A surface that mixes greasy side chains with acidic and basic ones is an awkward thing to bind. Covering the nonpolar parts pays, but every charge buried along the way loses its water and needs a partner in return. That is the problem posed by this DUF3368 domain-containing protein from Gammaproteobacteria.

Target sequence: MKVFCNTTPFIALSIVNQLALLPTLFGKIYAVDAVAEECAHGGPVSVPALGTLEWVEIIKSEPCESLILLELDKGEKHTLDMAHRMSADQVIIDEKLERDLGEYLGLNITGTLGILLKAK

The binder is an antibody Fv with a heavy chain (HC) and a light chain (LC), each numbered sequentially.

Starting design: VH: EVQLVESGGGLVQPGGSLRLSCAASGFTFSGNAMHWVRQAPGKGLEWVGAIWIAKGYTNYADSVKGRFTISADTSKNTAYLQMNSLRAEDTAVYYCARDQVPYGSDFFHYWGQGTLVTVSS VL: DIQMTQSPSSLSASVGDRVTITCRASQVVYNELAWYQQKPGKAPKLLIYAASKLQSGVPSRFSGSGSGTDFTLTISSLQPEDFATYYCQQALSKPWTFGQGTKVEIK

In silico complex, binder last:
């Protein structure tokens, strides 16, 4: 099973001290290099360095030539592009435009709220 | 220590049925996938299918879809492979295998010893 | 399906030799590749996962390299216990597929 996670769900789950739900529900989580950078540089919120988490696989993005992803920021664009290229079973995304484009690409999308509900 | 023990192999006629068991110990059974991999005599390895135990999600190789069913009983820490409509090409040693807990992957860190299934008239 | 092609199908080598086995995927699999060792009558044993990560308990003479479509397993100094068949396996997409195997024989 391949599961990708974007920056916002990492931050949101860290804020509520529920980051451990990700490995509990999915095992290994894939994050693109841009997402790992955003988590490392994101303000005062304490997200663990993703490279220190044994259940996170950080992957290097490939150049993305997709025109339909052009409007997304770097982390969002590469998350969807790599999830599509790697035949991901699930993608964890909170941002509305990114979710809509993920569904257009045929990806299975869930958000932070969906994860919290599954844990119940 | 992690242990996987297959059982239920034997001789069966074409068109027959057989159920294999994979008894697991030494890890959180429901937290991971359990895979079945087979090896025909003198041949290479072929993935058969898997169950992601917590969700009950299953997936199968095309060669066995509709004939084989994978299930799990978490109270017994056991996965099952129900094989129906058996064919001569299903003759193989059947292994159960799984990834390294708790962090699931599609790499087979642990294997059982295998159980032989022979499909012959 | 992603096809995995190993080379060579068999080889003979002496103790102490450096041995290399290659695996080619029919499409890009990134780093989603494993190497297994199988001795006669035994189950496969994981050696290398994620293309280059050494499994716990595996001797350091084993190493994996490559990414994308071309991968190599290296045994830096062949030992008598390394007589076995070696398989690569891709883990990018279902169904997970194995190479046809490489039999390593000790001269």
């Amino acid at each position: 099973m391949k599961v990708f996670c974007n920056t916002t769900p990492f931050i949101a789950l860290s804020i509520v001290n529920q980051l451990a739900l990700l490995p509990t529900l999915f095992g290994k989580i894939y994050a693109v290099d841009a997402v790992a950078e955003e988590c490392a540089h994101g303000g005062p919120v304490s997200v663990p360095a993703l490279g220190t988490l044994e259940w996170v696989e950080i992957i290097k993005s490939e150049p993305c030539e997709s025109l339909i992803l052009l409007e997304l920021d770097k982390g969002e664009k590469h998350t969807l592009d790599m999830a599509h290229r790697m035949s991901a079973d699930q993608v964890i995304i909170d941002e509305k435009l990114e979710r809509d484009l993920g569904e257009y690409l045929g990806l299975n999308i869930t958000g932070t709220l969906g994860i919290l509900l599954k844990a119940k | 220590e992690v242990q996987l023990v297959e059982s239920g192999g034997g001789l069966v006629q074409p068109g027959g049925s057989l159920r294999l068991s994979c008894a697991a110990s030494g890890f959180t059974f429901s937290g991971n996938a359990m895979h079945w991999v087979r090896q025909a005599p003198g041949k290479g390895l072929e993935w058969v299918g898997a169950i992601w135990i917590a969700k009950g999600y299953t997936n199968y190789a095309d060669s066995v879809k509709g004939r084989f069913t994978i299930s799990a009983d978490t109270s017994k820490n056991t996965a099952y492979l129900q094989m129906n409509s058996l064919r001569a090409e299903d003759t193989a040693v059947y292994y159960c295998a799984r990834d390294q807990v708790p962090y699931g992957s599609d790499f087979f860190h642990y294997w059982g010893q295998g159980t032989l299934v022979t499909v012959s008239s | 399906d992603i096809q995995m092609t190993q080379s060579p199908s068999s080889l003979s080598a002496s103790v102490g030799d450096r041995v290399t086995i290659t695996c080619r995927a029919s499409q890009v699999v990134y780093n989603e590749l494993a190497w297994y060792q199988q001795k006669p009558g035994k189950a496969p044993k994981l050696l290398i996962y994620a293309a280059s990560k050494l499994q716990s308990g595996v001797p350091s003479r084993f190493s994996g390299s490559g990414s994308g479509t071309d991968f190599t397993l290296t045994i830096s100094s062949l030992q008598p216990e390394d007589f076995a068949t070696y398989y690569c396996q891709q883990a990018l997409s279902k169904p997970w597929t194995f190479g046809q195997g490489t039999k390593v024989e000790i001269k």

Nothing here is measured in a lab: structures and outcomes alike are computer predictions. The starting design has no reliably modelled position on the target.

## Trial 1: HC 103 and LC 30

Predicted affinity after HC p.Tyr103Met and LC p.Tyr30Trp stands below that of the starting design. One replacement puts a flexible chain in CDR-H3, the other a larger ring in CDR-L1. Neither design docks convincingly, so contacts offer no explanation.

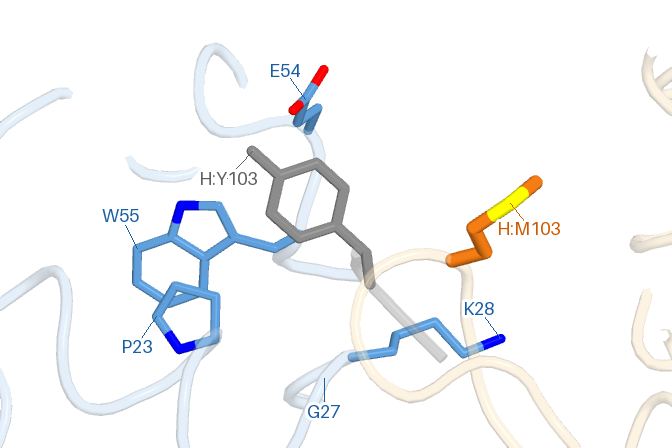
HC p.Tyr103Met near target Lys28, Glu54 and Trp55, with the old side chain gray, the new one orange and target residues blue. In every panel, a dashed line is a polar contact in that particular model; the text counts only contacts that most of the models share.

## Trial 2: HC 106

As long as HC p.Asp106Thr is included, the binder is expected to underperform the starting design. CDR-H3 loses a negative charge, but the docking remains too uncertain to say what it might pair with.

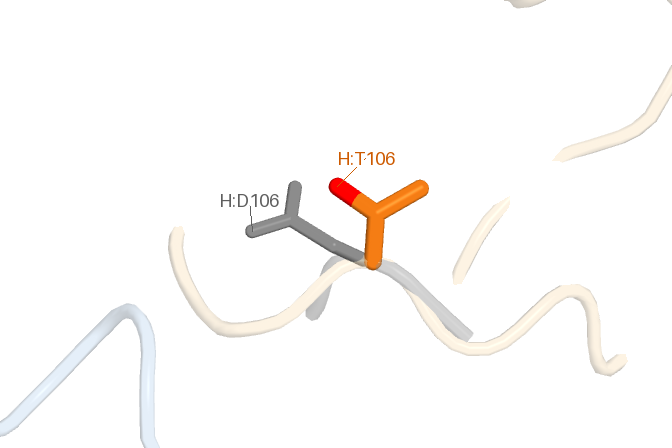
HC p.Asp106Thr, with the old binder laid onto the new pose and no target residue near enough to draw.

## Trial 3: LC 31

Under LC p.Asn31Tyr, the modelled interface becomes weaker. A small amide in CDR-L1 gives way to an aromatic ring, again without a trustworthy pose to interpret. The starting design remains the best design so far.

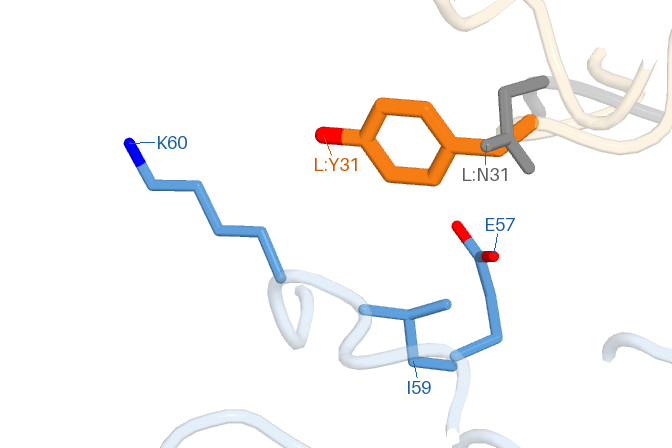
LC p.Asn31Tyr near target Glu57, Ile59 and Lys60.

## Trial 4: HC 55

For HC p.Lys55Leu, the predicted binding verdict is strongly favorable. A definite pose appears, with this CDR-H2 leucine resting against target Met1 and Phe26. Leucine probably suits these nonpolar neighbors because it can cover them without burying a charge, as lysine would have to. The replacement is carried forward.

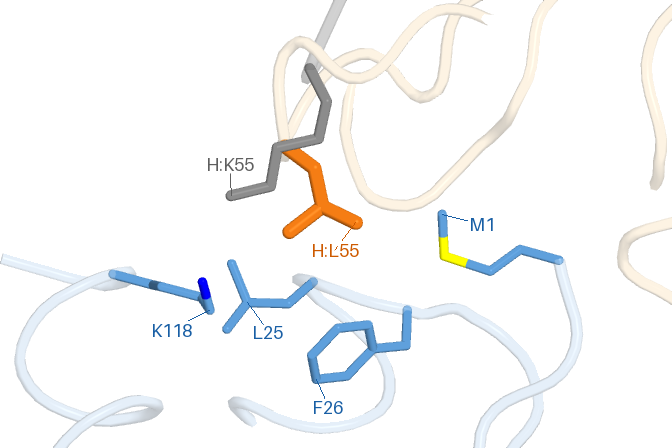
HC p.Lys55Leu near target Met1, Leu25, Phe26 and Lys118.

## Trial 5: HC 55 and LC 30

Next to the best design so far, the variant with HC p.Leu55Ser and LC p.Tyr30Lys is predicted to bind far worse. Serine is too small and polar to cover target Met1 and Phe26 as leucine does. Lysine removes a ring that hydrogen-bonds to target Glu62 and lies against it, Met82 and Met86. The pose becomes unreliable, and either replacement could be responsible.

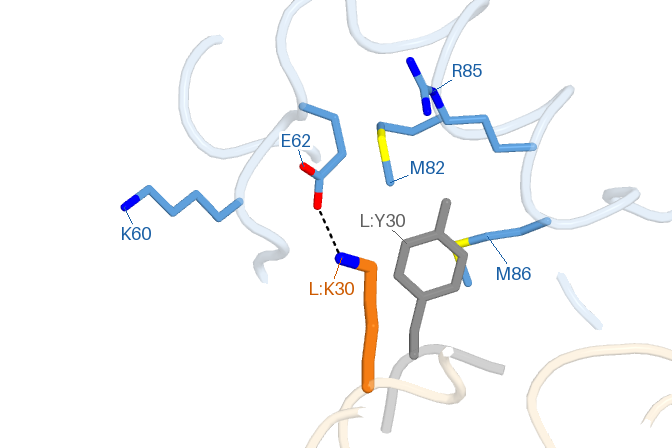
LC p.Tyr30Lys near target Glu62, Met82, Arg85 and Met86.

## Trial 6: HC 102

If HC p.Pro102Asp is introduced, binding is predicted to weaken. This CDR-H3 proline nestles against target Glu54 and Trp55, whereas aspartate makes no lasting contact. A rigid, nonpolar ring likely suits the tryptophan better, and an acid may also be repelled by the glutamate.

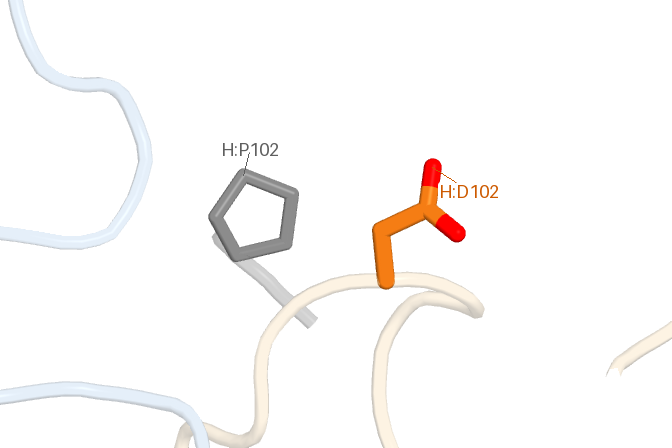
HC p.Pro102Asp, with the old binder laid onto the new pose and no target residue within drawing range.

## Trial 7: HC 52

Computed affinity after HC p.Trp52Val falls far below that of the best design so far. The CDR-H2 tryptophan lies against target Met1, and with valine the docking is no longer dependable. Both are hydrophobic, which suggests that the reach and broad face of the ring matter.

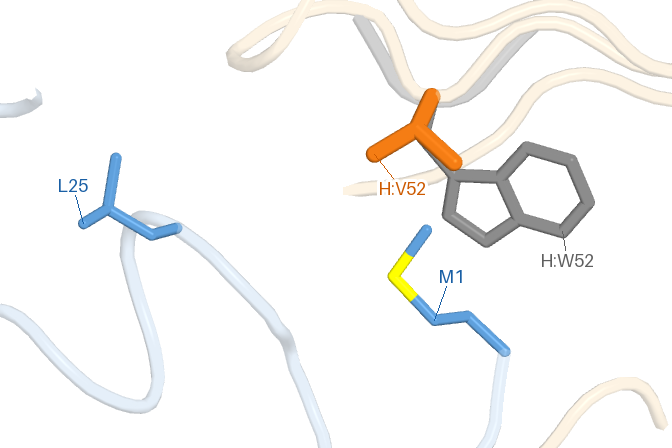
HC p.Trp52Val near target Met1 and Leu25, with the variant laid onto the earlier design's pose.

## Trial 8: HC 105 and LC 32

With HC p.Ser105Met and LC p.Glu32Asn included, the binder is expected to trail the best design so far by a wide margin. HC Ser105 only grazes target Met1, Phe26 and Lys28. LC Glu32 forms a salt bridge with target Lys2 and a hydrogen bond to target Tyr30, despite sitting near the like charge of target Glu57. The variant has no settled pose. Losing the salt bridge is a plausible cause, but so is crowding by methionine.

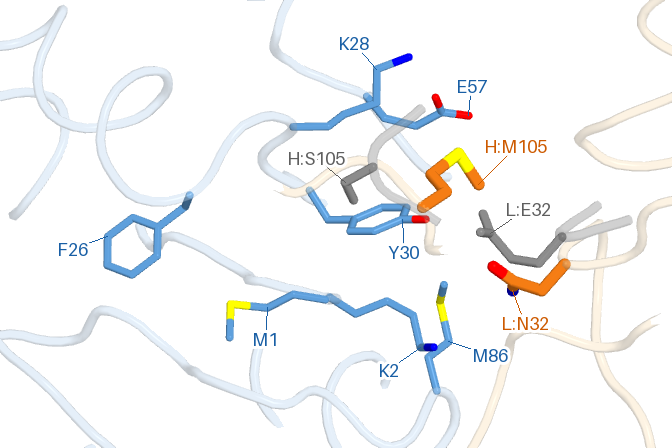
LC p.Glu32Asn and HC p.Ser105Met near target Met1, Lys2, Phe26, Lys28 and Tyr30.

## Trial 9: HC 106

Under HC p.Asp106Ile, the predicted interface becomes much weaker. The aspartate hydrogen-bonds to the backbone of target Met1 and forms a salt bridge with target Lys2. An isoleucine side chain can do neither, and the pose turns uncertain. Together with the earlier threonine result, this points to a need for the carboxylate.

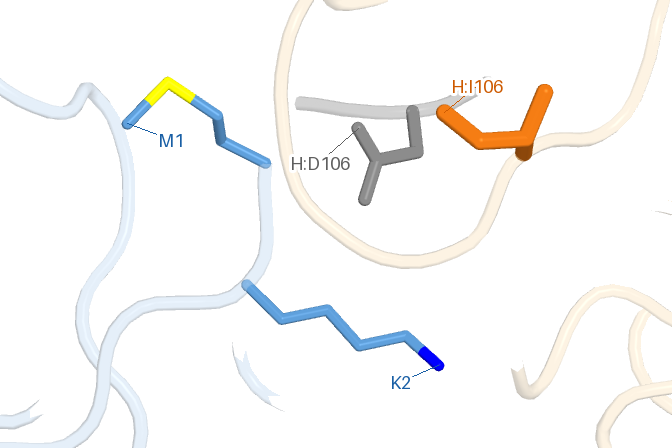
HC p.Asp106Ile near target Met1 and Lys2.

## Trial 10: LC 32 and LC 94

Looking at LC p.Glu32Asp with LC p.Lys94Arg, the computed binding verdict is strongly unfavorable. The shorter acid keeps its hydrogen bond to target Tyr30 but pairs with target Lys28 instead of Lys2. In CDR-L3, arginine keeps lysine's salt bridge to target Asp89 and adds a hydrogen bond to the target Ser87 backbone.

The pose shifts, however. LC Tyr30 leaves target Met82 and Met86, loses its hydrogen bond to Glu62, and settles against Glu57 and Ile59. Both replacements preserve charge, so geometry is the likely problem, though neither can be singled out.

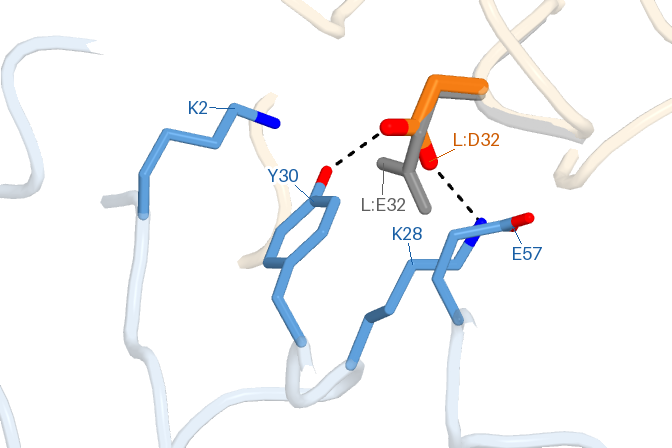
LC p.Glu32Asp near target Lys2, Lys28, Tyr30 and Glu57, with the old binder laid onto the new pose.

## Trial 11: LC 92

Compared with the best design so far, the LC p.Leu92Gly variant binds worse in the prediction. The CDR-L3 leucine leans on target Lys2 and Met86, which glycine hardly reaches, and LC Glu32 also loses its snug fit against Lys2. A new backbone hydrogen bond between HC Pro102 and target Lys28 apparently cannot make up for the missing nonpolar contact.

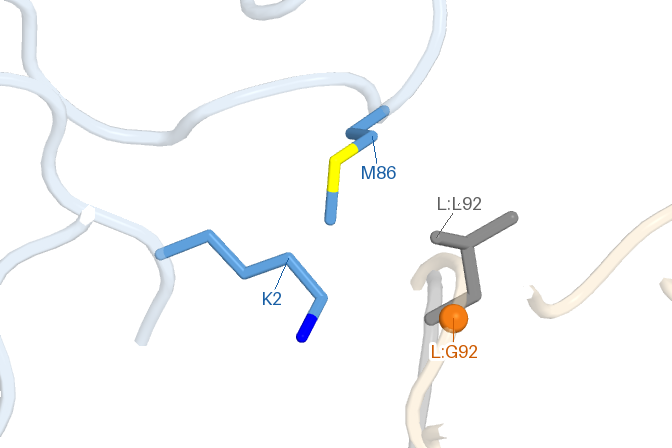
LC p.Leu92Gly near target Lys2 and Met86.

## Trial 12: LC 30

If LC p.Tyr30Arg is introduced, modelled binding weakens sharply. Arginine might seem a natural partner for target Glu62, yet it touches only Met86, giving up tyrosine's contacts with Glu62 and Met82. LC Asn31 also loses a hydrogen bond to target Glu57, and LC Leu92 comes away from Lys2. Tyrosine probably fits because it offers a flat face to the methionines and a hydroxyl to the acid.

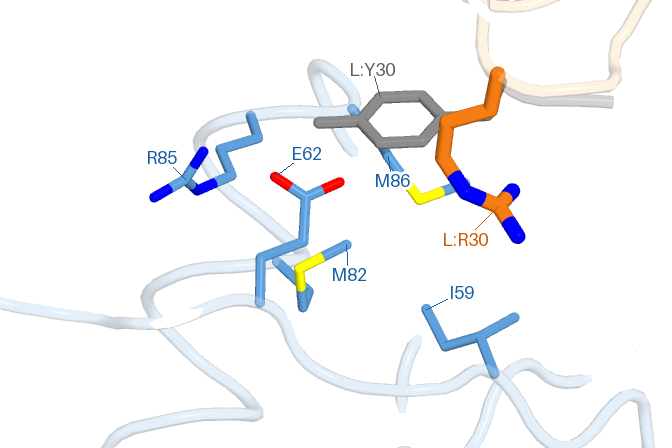
LC p.Tyr30Arg near target Glu62, Met82, Arg85 and Met86.

## Trial 13: HC 100

Predicted affinity after HC p.Gln100Gly stands above that of the best design so far. Neither residue makes steady contact with the target at this CDR-H3 position. Elsewhere, LC Tyr30 gains contact with target Arg85 while LC Leu92 loses it with Lys2. These changes do not clearly explain the gain, though glycine may let the loop settle more easily. The replacement joins HC Leu55 in the best design so far.

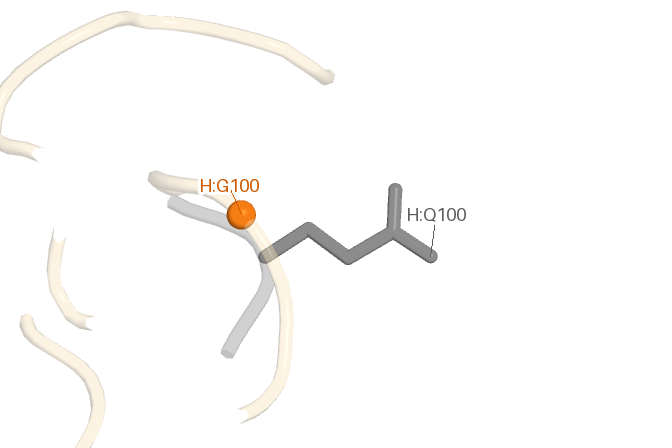
HC p.Gln100Gly, with no target residue close enough to show.

## Trial 14: HC 103 and LC 93

As long as HC p.Tyr103Gln and LC p.Ser93Pro are included, the binder is expected to outbind the best design so far by a large margin. HC Tyr103 makes a backbone hydrogen bond with target Lys28 and rests against Glu54 and Trp55, while glutamine merely brushes Lys28 and Glu54. LC Pro93, like the serine, only skims target Ser87.

The added contacts come from neighbors: HC Val101 meets target Gly27, HC Pro102 gains against Trp55, and HC Ser105 closes on Lys28. Removing the ring may let CDR-H3 seat better, and proline may stiffen CDR-L3, but their contributions cannot be separated. Both are carried forward.

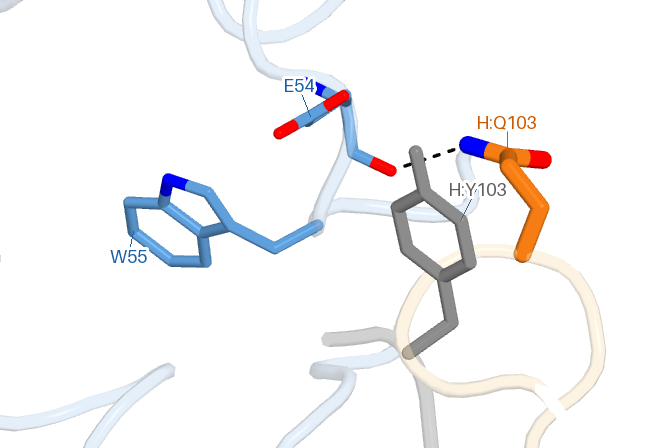
HC p.Tyr103Gln near target Glu54 and Trp55, with the old binder laid onto the new pose.

## Trial 15: HC 31

Under HC p.Gly31Val, the modelled interface becomes neither clearly stronger nor weaker. The CDR-H1 glycine makes a backbone hydrogen bond with target Thr24, which valine trades for glancing contact with Pro23 and Thr24. That bond seems dispensable, but the trade brings no advantage and glycine stays.

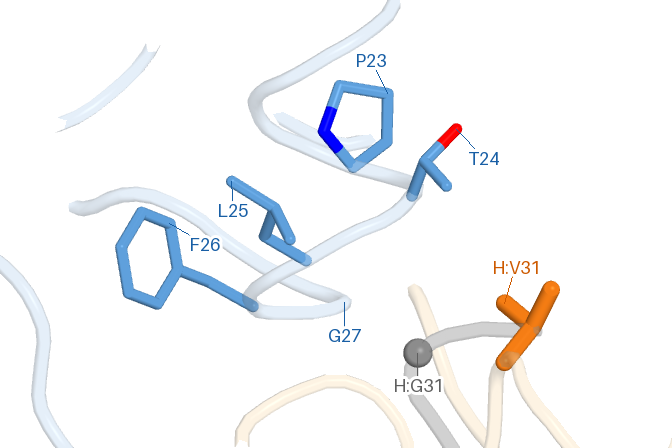
HC p.Gly31Val near target Pro23, Thr24, Leu25 and Phe26.

## Trial 16: HC 31 and HC 106

For HC p.Gly31Leu with HC p.Asp106Glu, the predicted binding verdict is strongly unfavorable. Leucine lies against target Thr24 in place of the backbone hydrogen bond. Glutamate keeps aspartate's interactions with target Met1 and Lys2 and adds a hydrogen bond to the Lys2 backbone, but it also approaches the like charge of target Asp89. Repulsion there or leucine's bulk could explain the loss, and the pairing leaves that open.

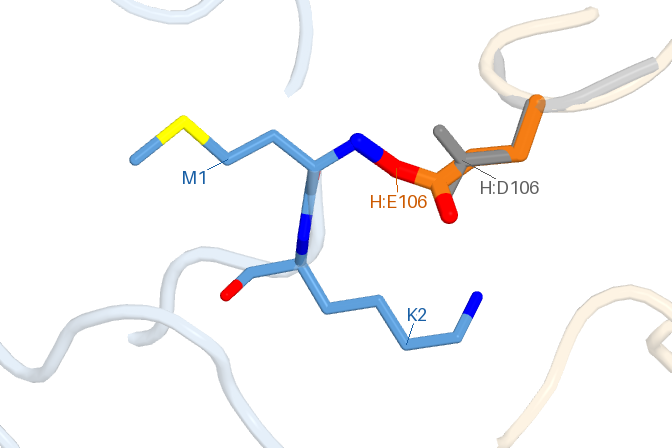
HC p.Asp106Glu near target Met1 and Lys2.

## The resulting design

The overall best is the trial 14 design, carrying HC p.Lys55Leu, p.Gln100Gly and p.Tyr103Gln with LC p.Ser93Pro. It has a confidently modelled interface and is predicted to bind far better than the starting design.

Final design: VH: EVQLVESGGGLVQPGGSLRLSCAASGFTFSGNAMHWVRQAPGKGLEWVGAIWIALGYTNYADSVKGRFTISADTSKNTAYLQMNSLRAEDTAVYYCARDGVPQGSDFFHYWGQGTLVTVSS VL: DIQMTQSPSSLSASVGDRVTITCRASQVVYNELAWYQQKPGKAPKLLIYAASKLQSGVPSRFSGSGSGTDFTLTISSLQPEDFATYYCQQALPKPWTFGQGTKVEIK

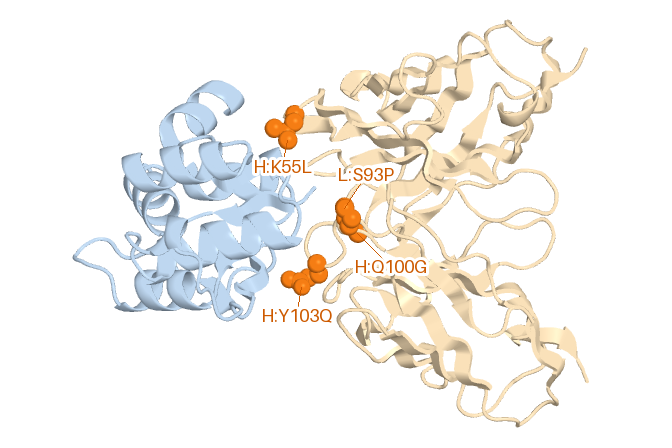
The whole final complex, with the target pale blue, the binder pale orange and side chains that differ from the start as orange spheres.

## What this target wants

The predictions favor a binder that surrounds the first residues of the target chain. Target Met1 takes a nonpolar cover from HC Trp52, Leu55 and Tyr57, with the leucine also reaching target Leu25, Phe26 and Lys118. Target Lys2 pairs with the acids HC Asp106 and LC Glu32, while LC Lys94 answers target Asp89.

Further out, the models favor tyrosine at LC 30 for target Glu62, Met82 and Met86, a nonpolar side chain at LC 92 for Met86, and proline at HC 102 for Trp55. HC Gly100, and HC Gln103 together with LC Pro93, appear to help indirectly through loop shape.

The predictions argue against shrinking the hydrophobic contacts, placing charges at HC 55, HC 102 or LC 30, and removing the acid at HC 106. Even replacements that preserve charge deserve caution, since both variants containing them fare much worse in the models, although each involves more than one change.